The target was a ubiquitin-like domain-containing protein from Endopterygota, the insects that undergo complete metamorphosis. The site lay on its β-sheet face, where hydrophobic side chains were ringed by loops bearing several lysines, and it extended to the C-terminal end of the chain. The binder was a nanobody, numbered here sequentially along its chain rather than by an antibody scheme. All the structures were models, and every effect on binding was computed from them rather than measured.

Target sequence: MIITLKNLQQQTFTIEIDPSKTVKDLKDKIEAQEKYPALHQKLIYAGKILVDDDPLTQYNIDEKKFIVVMVSKPKVAETSTSNTDDAAKERTRYF

Starting nanobody sequence: QVQLQESGGGLVQAGGSLRLSCAASGNSEVLELMGWYRQAPGKEREFVAAILIGGITFYADSVKGRFTISRDNAKNTVYLQMNSLKPEDTAVYYCASMTEPYWGQGTQVTVSS

Computed backbone of the complex, before any changes:
């Protein structure tokens, strides 16, 4: 299937992926193509944040719609000691 | 048909506050992820904040701790509470659906020093 994604700058790109693959597999393909670190990606579709272990078929993705990709700022060693943003104290994401 | 209508802009002194509103009409898919963007003179439009229908929020680094996005699903309305305003917050603020290509007309916010 061909998935269209939109970033917060309103730029679009496409990823071709087997719909039996997981959300994590999609994030890995996005990292390979767009260089967004997969651990820092949030994918939003149908009012939900997509969960890494779920198969893409679970979300009934319409190829005519966008998945919104939000990328938290990459961790630089000097500015943050945490290597995952999931451990952040505040659950509000900053982009 | 989807319509987004912003209100609440105006002139305010630095350090002051404003609350923007965005009334939405349309299907439930428009409301799934709503947000605010802003465009200052001579700059590109930038992301400010977004909110999922379930209430999870996202903020640009430049506004974190000062701006709060919220929603009232019964009224199909999204709010942006802007506190501790700075002259660099001066812009036209746009409400948007982030899953569909719908935008409001914009509301001017001017912060004087």
């Amino acid at each position: 299937m061909i998935i269209t994604l939109k970033n917060l700058q309103q730029q679009t790109f496409t990823i071709e992926i087997d719909p039996s693959k997981t959300v994590k597999d999609l994030k890995d393909k996005i990292e390979a193509q767009e260089k967004y670190p997969a651990l820092h990606q949030k994918l939003i579709y149908a009012g939900k944040i997509l969960v890494d272990d779920d198969p893409l078929t679970q979300y009934n993705i319409d190829e005519k719609k966008f998945i919104v990709v939000m990328v938290s700022k990459p961790k630089v060693a000097e500015t943050s000691t945490s290597n995952t943003d999931d451990a952040a104290k505040e659950r509000t994401r900053y982009f | 048909q989807v319509q987004l209508q912003e209100s609440g802009g105006g002139l305010v002194q630095a350090g002051g506050s404003l609350r923007l509103s965005c009334a939405a009409s349309g299907n439930s898919e428009v409301l799934e992820l709503m947000g605010w963007y802003r465009q200052a003179p001579g700059k590109e439009r930038e992301f400010v904040a977004a909110i999922l229908i379930g209430g999870i929020t996202f903020y640009a680094d430049s506004v974190k701790g000062r701006f709060t996005i919220s929603r009232d699903n019964a009224k199909n309305t999204v709010y942006l509470q802007m506190n501790s305003l700075k002259p660099e917050d001066t812009a036209v603020y746009y409400c948007a659906s982030m899953t569909e290509p719908y935008w409001g007309q914009g509301t001017q916010v001017t912060v004087s020093s």

In the starting complex, the nanobody's L33 and F58 covered a hydrophobic patch formed by target I44, V68 and M70. Nanobody L52 and I56 lay against target I49, and nanobody E29 formed a salt bridge with target K65. The framework took part too, with Y37 and F47 at target L8 and W103 at target Q10. Each mutant was built on the parent sequence, meaning the best design up to that point, and compared with it.

The first mutant carried E32N in CDR1, where the glutamate had rested against target A46. The takeaway for E32N was that predicted binding held roughly steady. The asparagine kept that contact and also reached target G47. Neither the charge nor the extra length of glutamate seemed essential beside this small target loop, and the parent sequence stayed as it was.

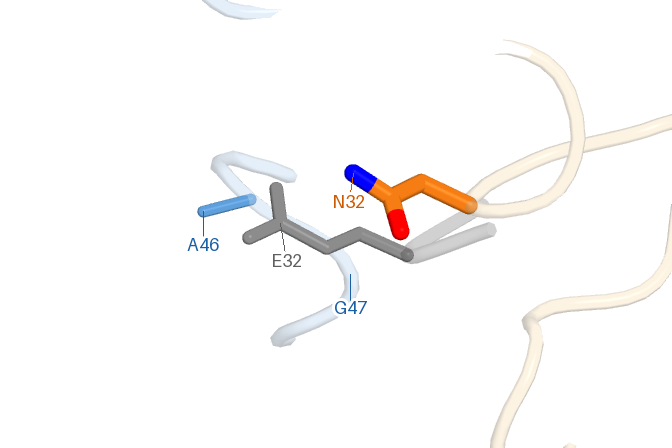
E32N beside target A46 and G47, with the old side chain in gray, the new one in orange and target residues in blue. Only one of the repeated predictions is pictured each time, with dashes for its possible hydrogen bonds; some don't hold up in repeat predictions, and the text doesn't count them.

M98Q changed a CDR3 methionine that had only grazed target K6, L8, V68 and M70. The model indicated impaired binding. The glutamine formed a hydrogen bond to target Q10, but the nanobody shifted. Its Y37 gained contact with target Q10 and its L52 with target I44, while the E29 salt bridge was lost, along with the contacts of L52 with target G47 and I56 with target I49. A polar amide probably suited these largely hydrophobic surroundings less well, and methionine was retained.

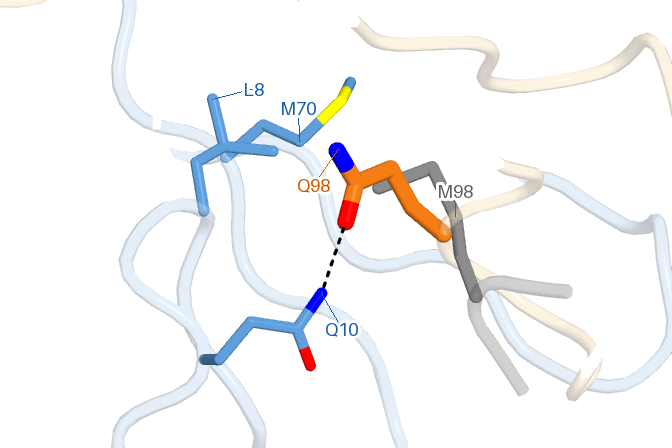
M98Q with target L8, Q10 and M70.

Also in CDR3, E100S replaced a glutamate that made only glancing contact with target K6. Predicted affinity for this variant went up. The serine touched K6 just as lightly, so the contacts did not explain the gain. One possibility was that the glutamate had paid a price for bringing its charge to the interface without forming a salt bridge. E100S entered the parent sequence.

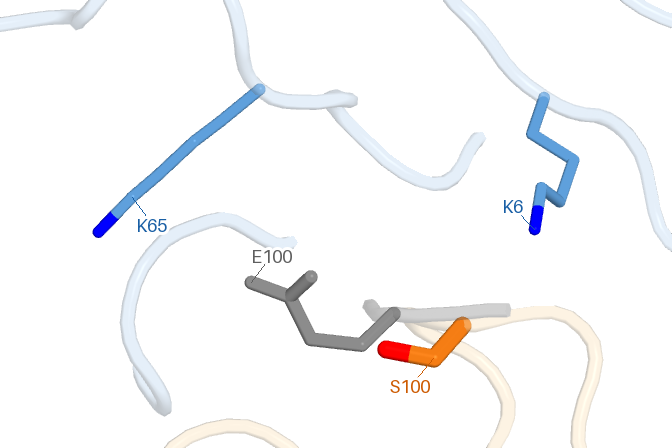
E100S near target K6 and K65.

L33V shortened the CDR1 leucine that sat against target I44, V68 and M70. In this mutant, modelled binding was greatly diminished. The valine only brushed I44, and new contacts from nanobody L52 to target I44 and from nanobody M98 to target L8 did not compensate. Valine is hydrophobic too, but it is shorter and branches closer to the backbone, so it apparently could not reach across the patch. Leucine stayed.

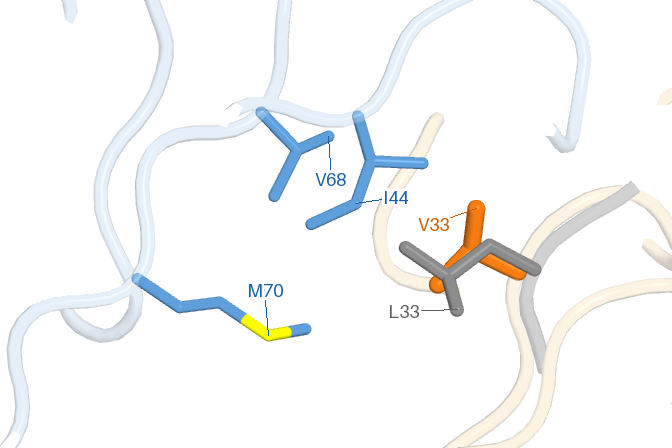
L33V with target I44, V68 and M70.

L33K put a lysine in place of the same leucine, facing the same hydrophobic residues. When it was introduced, the complex was predicted to be far weaker. The modelling gave no reliable pose, so no new contacts could be assigned. Lysine has the length, but burying its charge against a nonpolar surface would be costly. Together with the valine result, this suggested that the position needed both reach and hydrophobicity, and L33 was again kept.

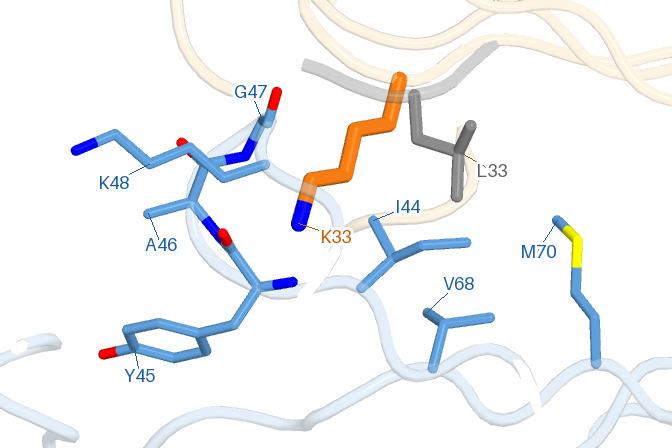
The L33K variant laid onto the earlier design's pose, with target I44, V68, M70 and the loop from Y45 to K48.

In CDR2, I56V trimmed a methyl group from the isoleucine that contacted target I49. The upshot was little change in expected binding. The valine made only faint contact with target I49 and R93. Loosening this contact evidently cost much less than loosening that of nanobody L33, perhaps because it lay at the margin of the patch. The substitution was not adopted.

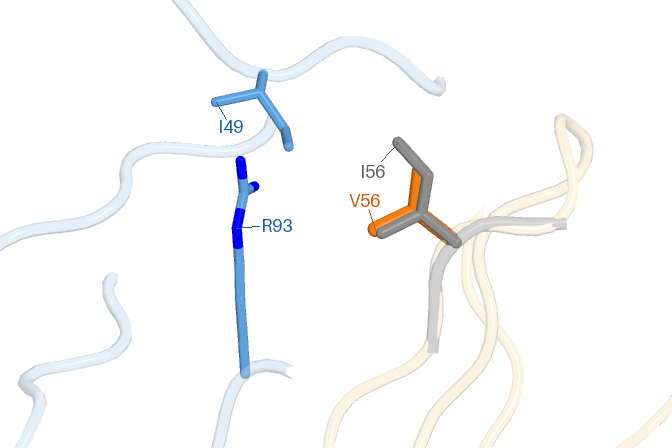
I56V with target I49 and R93, the old binder laid onto the new pose.

T99N exchanged a CDR3 threonine that lightly touched target K6, F66 and V68. Here the model pointed to improved binding. The asparagine had the same faint contacts, and the gains appeared elsewhere: nanobody F58 met target F95, and the backbone of nanobody S100 formed a hydrogen bond to target K6. Asparagine tolerates backbone conformations that β-branched threonine disfavors, so it may have let the loop settle better. T99N joined E100S in the parent sequence.

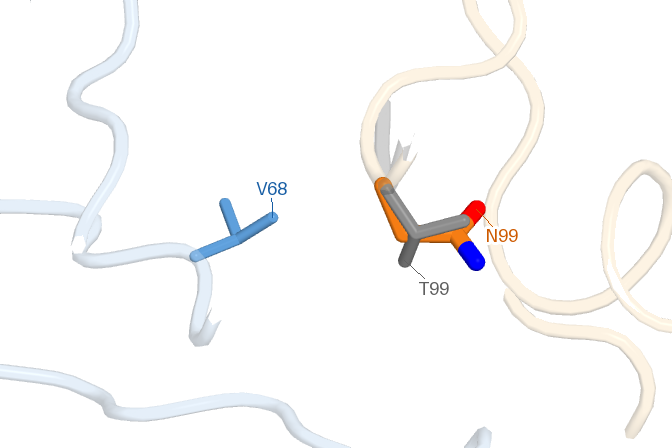
T99N near target V68, the old binder laid onto the new pose.

N99R then replaced that asparagine, still only loosely in touch with target K6, F66 and V68. Predicted affinity went down. The arginine actually made firmer contacts, lying against target Y45 and K65 and forming a hydrogen bond to Y45. However, it also brought a bulky, positively charged group up to a lysine, which may have outweighed them. N99 remained.

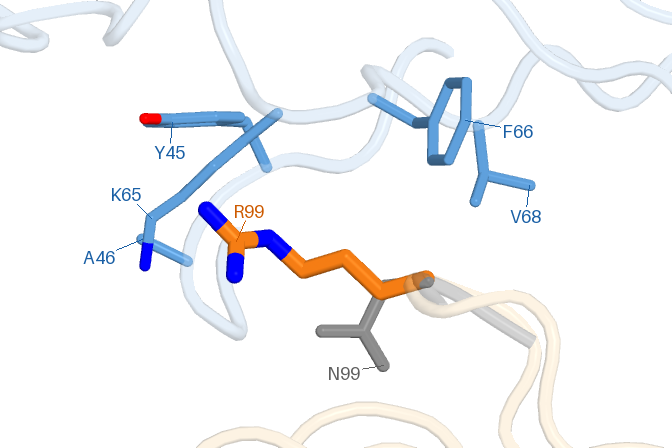
N99R with target Y45, A46, K65, F66 and V68.

I56V was tried again in the updated parent sequence, where the isoleucine only skimmed target I49 and R91. Computed binding was essentially preserved in this mutant. The valine now leaned on target R93. Similar results in both backgrounds suggested that either β-branched side chain would serve here, and isoleucine was left in place.

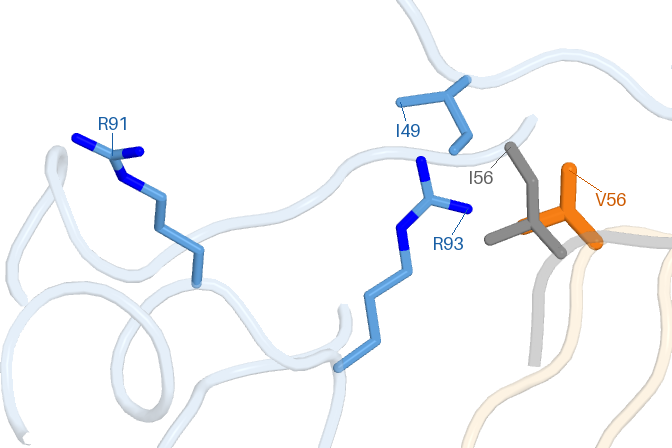
I56V with target I49, R91 and R93.

F58D substituted aspartate for the CDR2 phenylalanine, whose ring contacted target I44, M70, R93 and F95. With this substitution, the modelled complex was much weaker. No dependable pose emerged. The ring had linked the hydrophobic patch to the target's C-terminal segment, and a small carboxylate presumably could neither fill that space nor tolerate its nonpolar walls, even with an arginine nearby. Phenylalanine was retained.

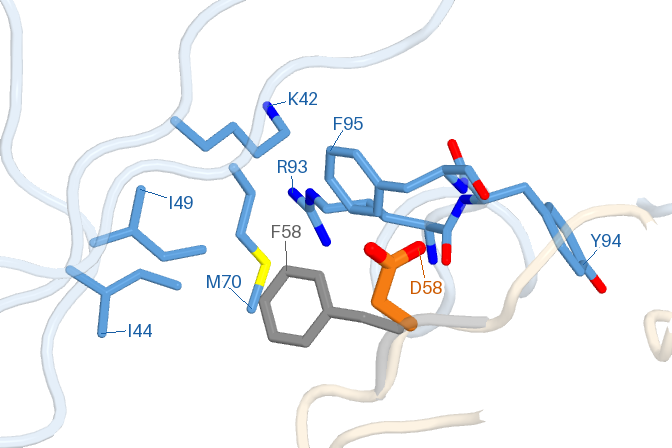
The F58D variant laid onto the earlier design's pose, with target K42, I44, I49, M70, R93, Y94 and F95.

E29R reversed the charge of the CDR1 glutamate that lay against target K65 and formed a salt bridge with it. The conclusion for E29R was that predicted binding deteriorated sharply. The arginine ended up close to the same lysine, so an attraction had most likely become a repulsion. This mutant could not separate the cost of losing the bridge from that of adding a like charge. E29 stayed in the parent sequence.

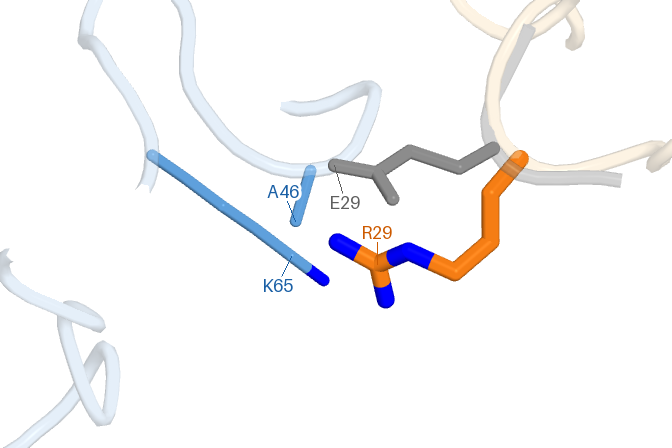
E29R beside target A46 and K65.

A50L enlarged a CDR2 alanine that had just reached target M70. The model reported severely impaired binding. The leucine did press against M70, and contacts appeared from nanobody L52 to target I44 and from nanobody M98 to target K6. But nanobody L33 lost M70, and nanobody Y37 lost both its packing and its hydrogen bond with target Q10. The added bulk seemed to have disrupted a surface that already fitted, so alanine was kept.

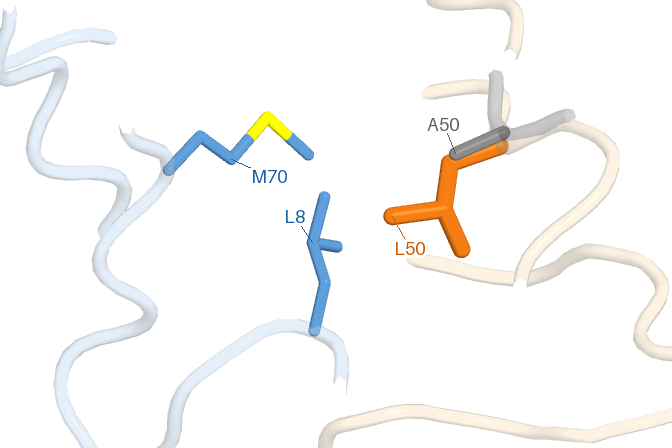
A50L with target L8 and M70.

S100R replaced the CDR3 serine whose backbone formed a hydrogen bond to target K6. The affinity predicted for this variant fell. The hydrogen bond was gone, and the arginine made only marginal contact with K6. A positive charge was probably unwelcome beside that lysine, and like the original glutamate, the arginine had found no salt-bridge partner. The substitution was not carried forward.

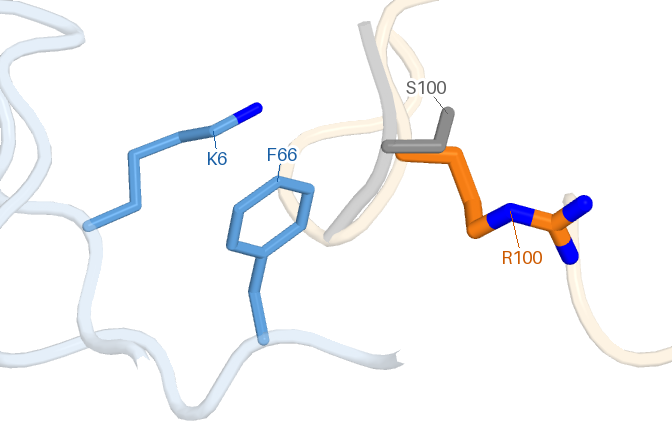
S100R near target K6 and F66.

F58L put leucine in place of the ring that spanned target I44, M70, R93 and F95. Expected binding was strongly diminished in this mutant. The leucine held on to M70 and picked up target K42 but lost the rest, while nanobody L52 moved from target I49 to I44. Since both leucine and aspartate had fared badly, hydrophobicity alone appeared insufficient, and the breadth of the aromatic ring probably mattered. F58 remained.

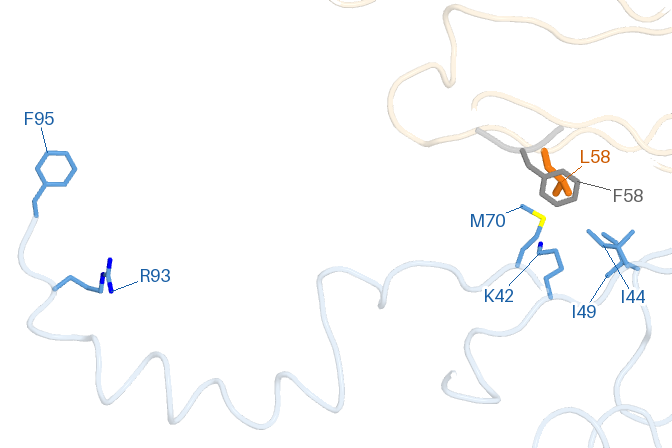
F58L with target K42, I44, I49, M70, R93 and F95.

S100F placed a phenylalanine at the serine whose backbone bonded to target K6. When it was introduced, the complex was predicted to be tighter. The ring lay against target K65, and nanobody N99 gained hydrogen bonds to the backbone of target I44 and F66, the latter from its own backbone. Nanobody L52 traded target I49 for I44, and nanobody L33 lost target M70. The bond to K6 also disappeared, so its loss alone was unlikely to explain the arginine result. An uncharged ring can lie along a lysine's aliphatic stem without repulsion, and this may have helped seat CDR3. F100 entered the parent sequence alongside N99.

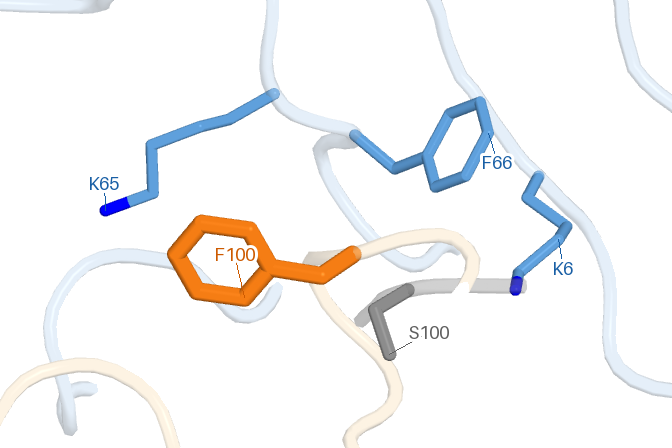
S100F with target K6, K65 and F66.

Y59H changed a CDR2 tyrosine that rested against target T92 and Y94 while its backbone paired with that of target R93 and F95. The message for Y59H was that modelled binding stayed about level. The histidine kept the backbone pairing and the Y94 contact and formed a hydrogen bond to target T92, as did the backbone of nanobody T57. Strand pairing relies on main-chain atoms, which probably explained why a different ring was tolerated. Tyrosine was retained.

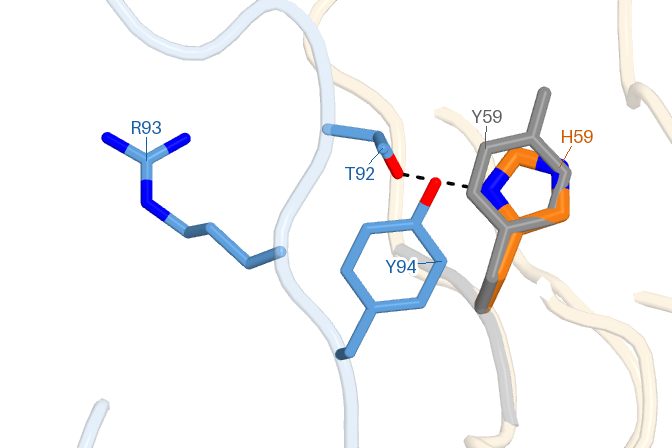
Y59H with target T92, R93 and Y94.

The best design overall differed from the start by T99N and E100F, the latter reached by way of serine. Its predicted binding was far better than that of the starting nanobody, and its interface was modelled with confidence.

Final nanobody sequence: QVQLQESGGGLVQAGGSLRLSCAASGNSEVLELMGWYRQAPGKEREFVAAILIGGITFYADSVKGRFTISRDNAKNTVYLQMNSLKPEDTAVYYCASMNFPYWGQGTQVTVSS

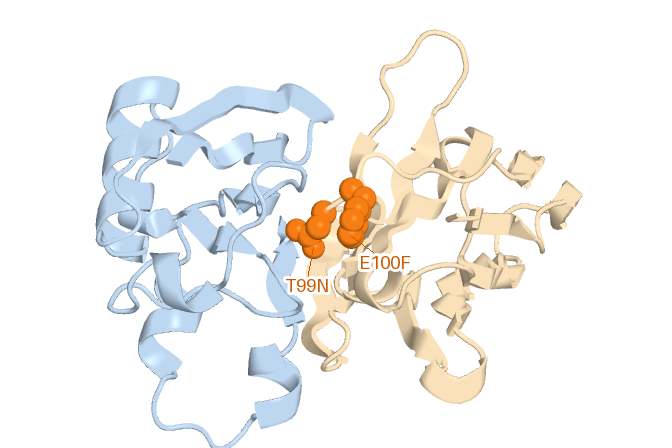
The whole final complex, with the target in pale blue, the nanobody in pale orange and the side chains that differ from the start as orange spheres.

Taken together, the predictions favored a binder that covered the target's hydrophobic patch with closely fitting side chains: leucine at nanobody position 33 against target I44 and V68, phenylalanine at 58 bridging target I49, M70, R93 and F95, and a small alanine at 50. At the rim, they favored glutamate at 29 to pair with target K65. In CDR3 they preferred methionine at 98 against target V68, asparagine at 99 bonding to the target backbone, and an uncharged residue at 100, with phenylalanine the best of those tried.

The final model also paired the backbone of nanobody T57, Y59 and D61 with the target strand from R91 to F95, although no mutant tested the loss of that pairing. Nanobody positions 32, 56 and 59 tolerated the modest changes tried. What the predictions argued against was shrinking or charging the side chains at 33 and 58, adding bulk at 50, making 98 polar, and placing arginine at 29, 99 or 100, near target K65 and K6.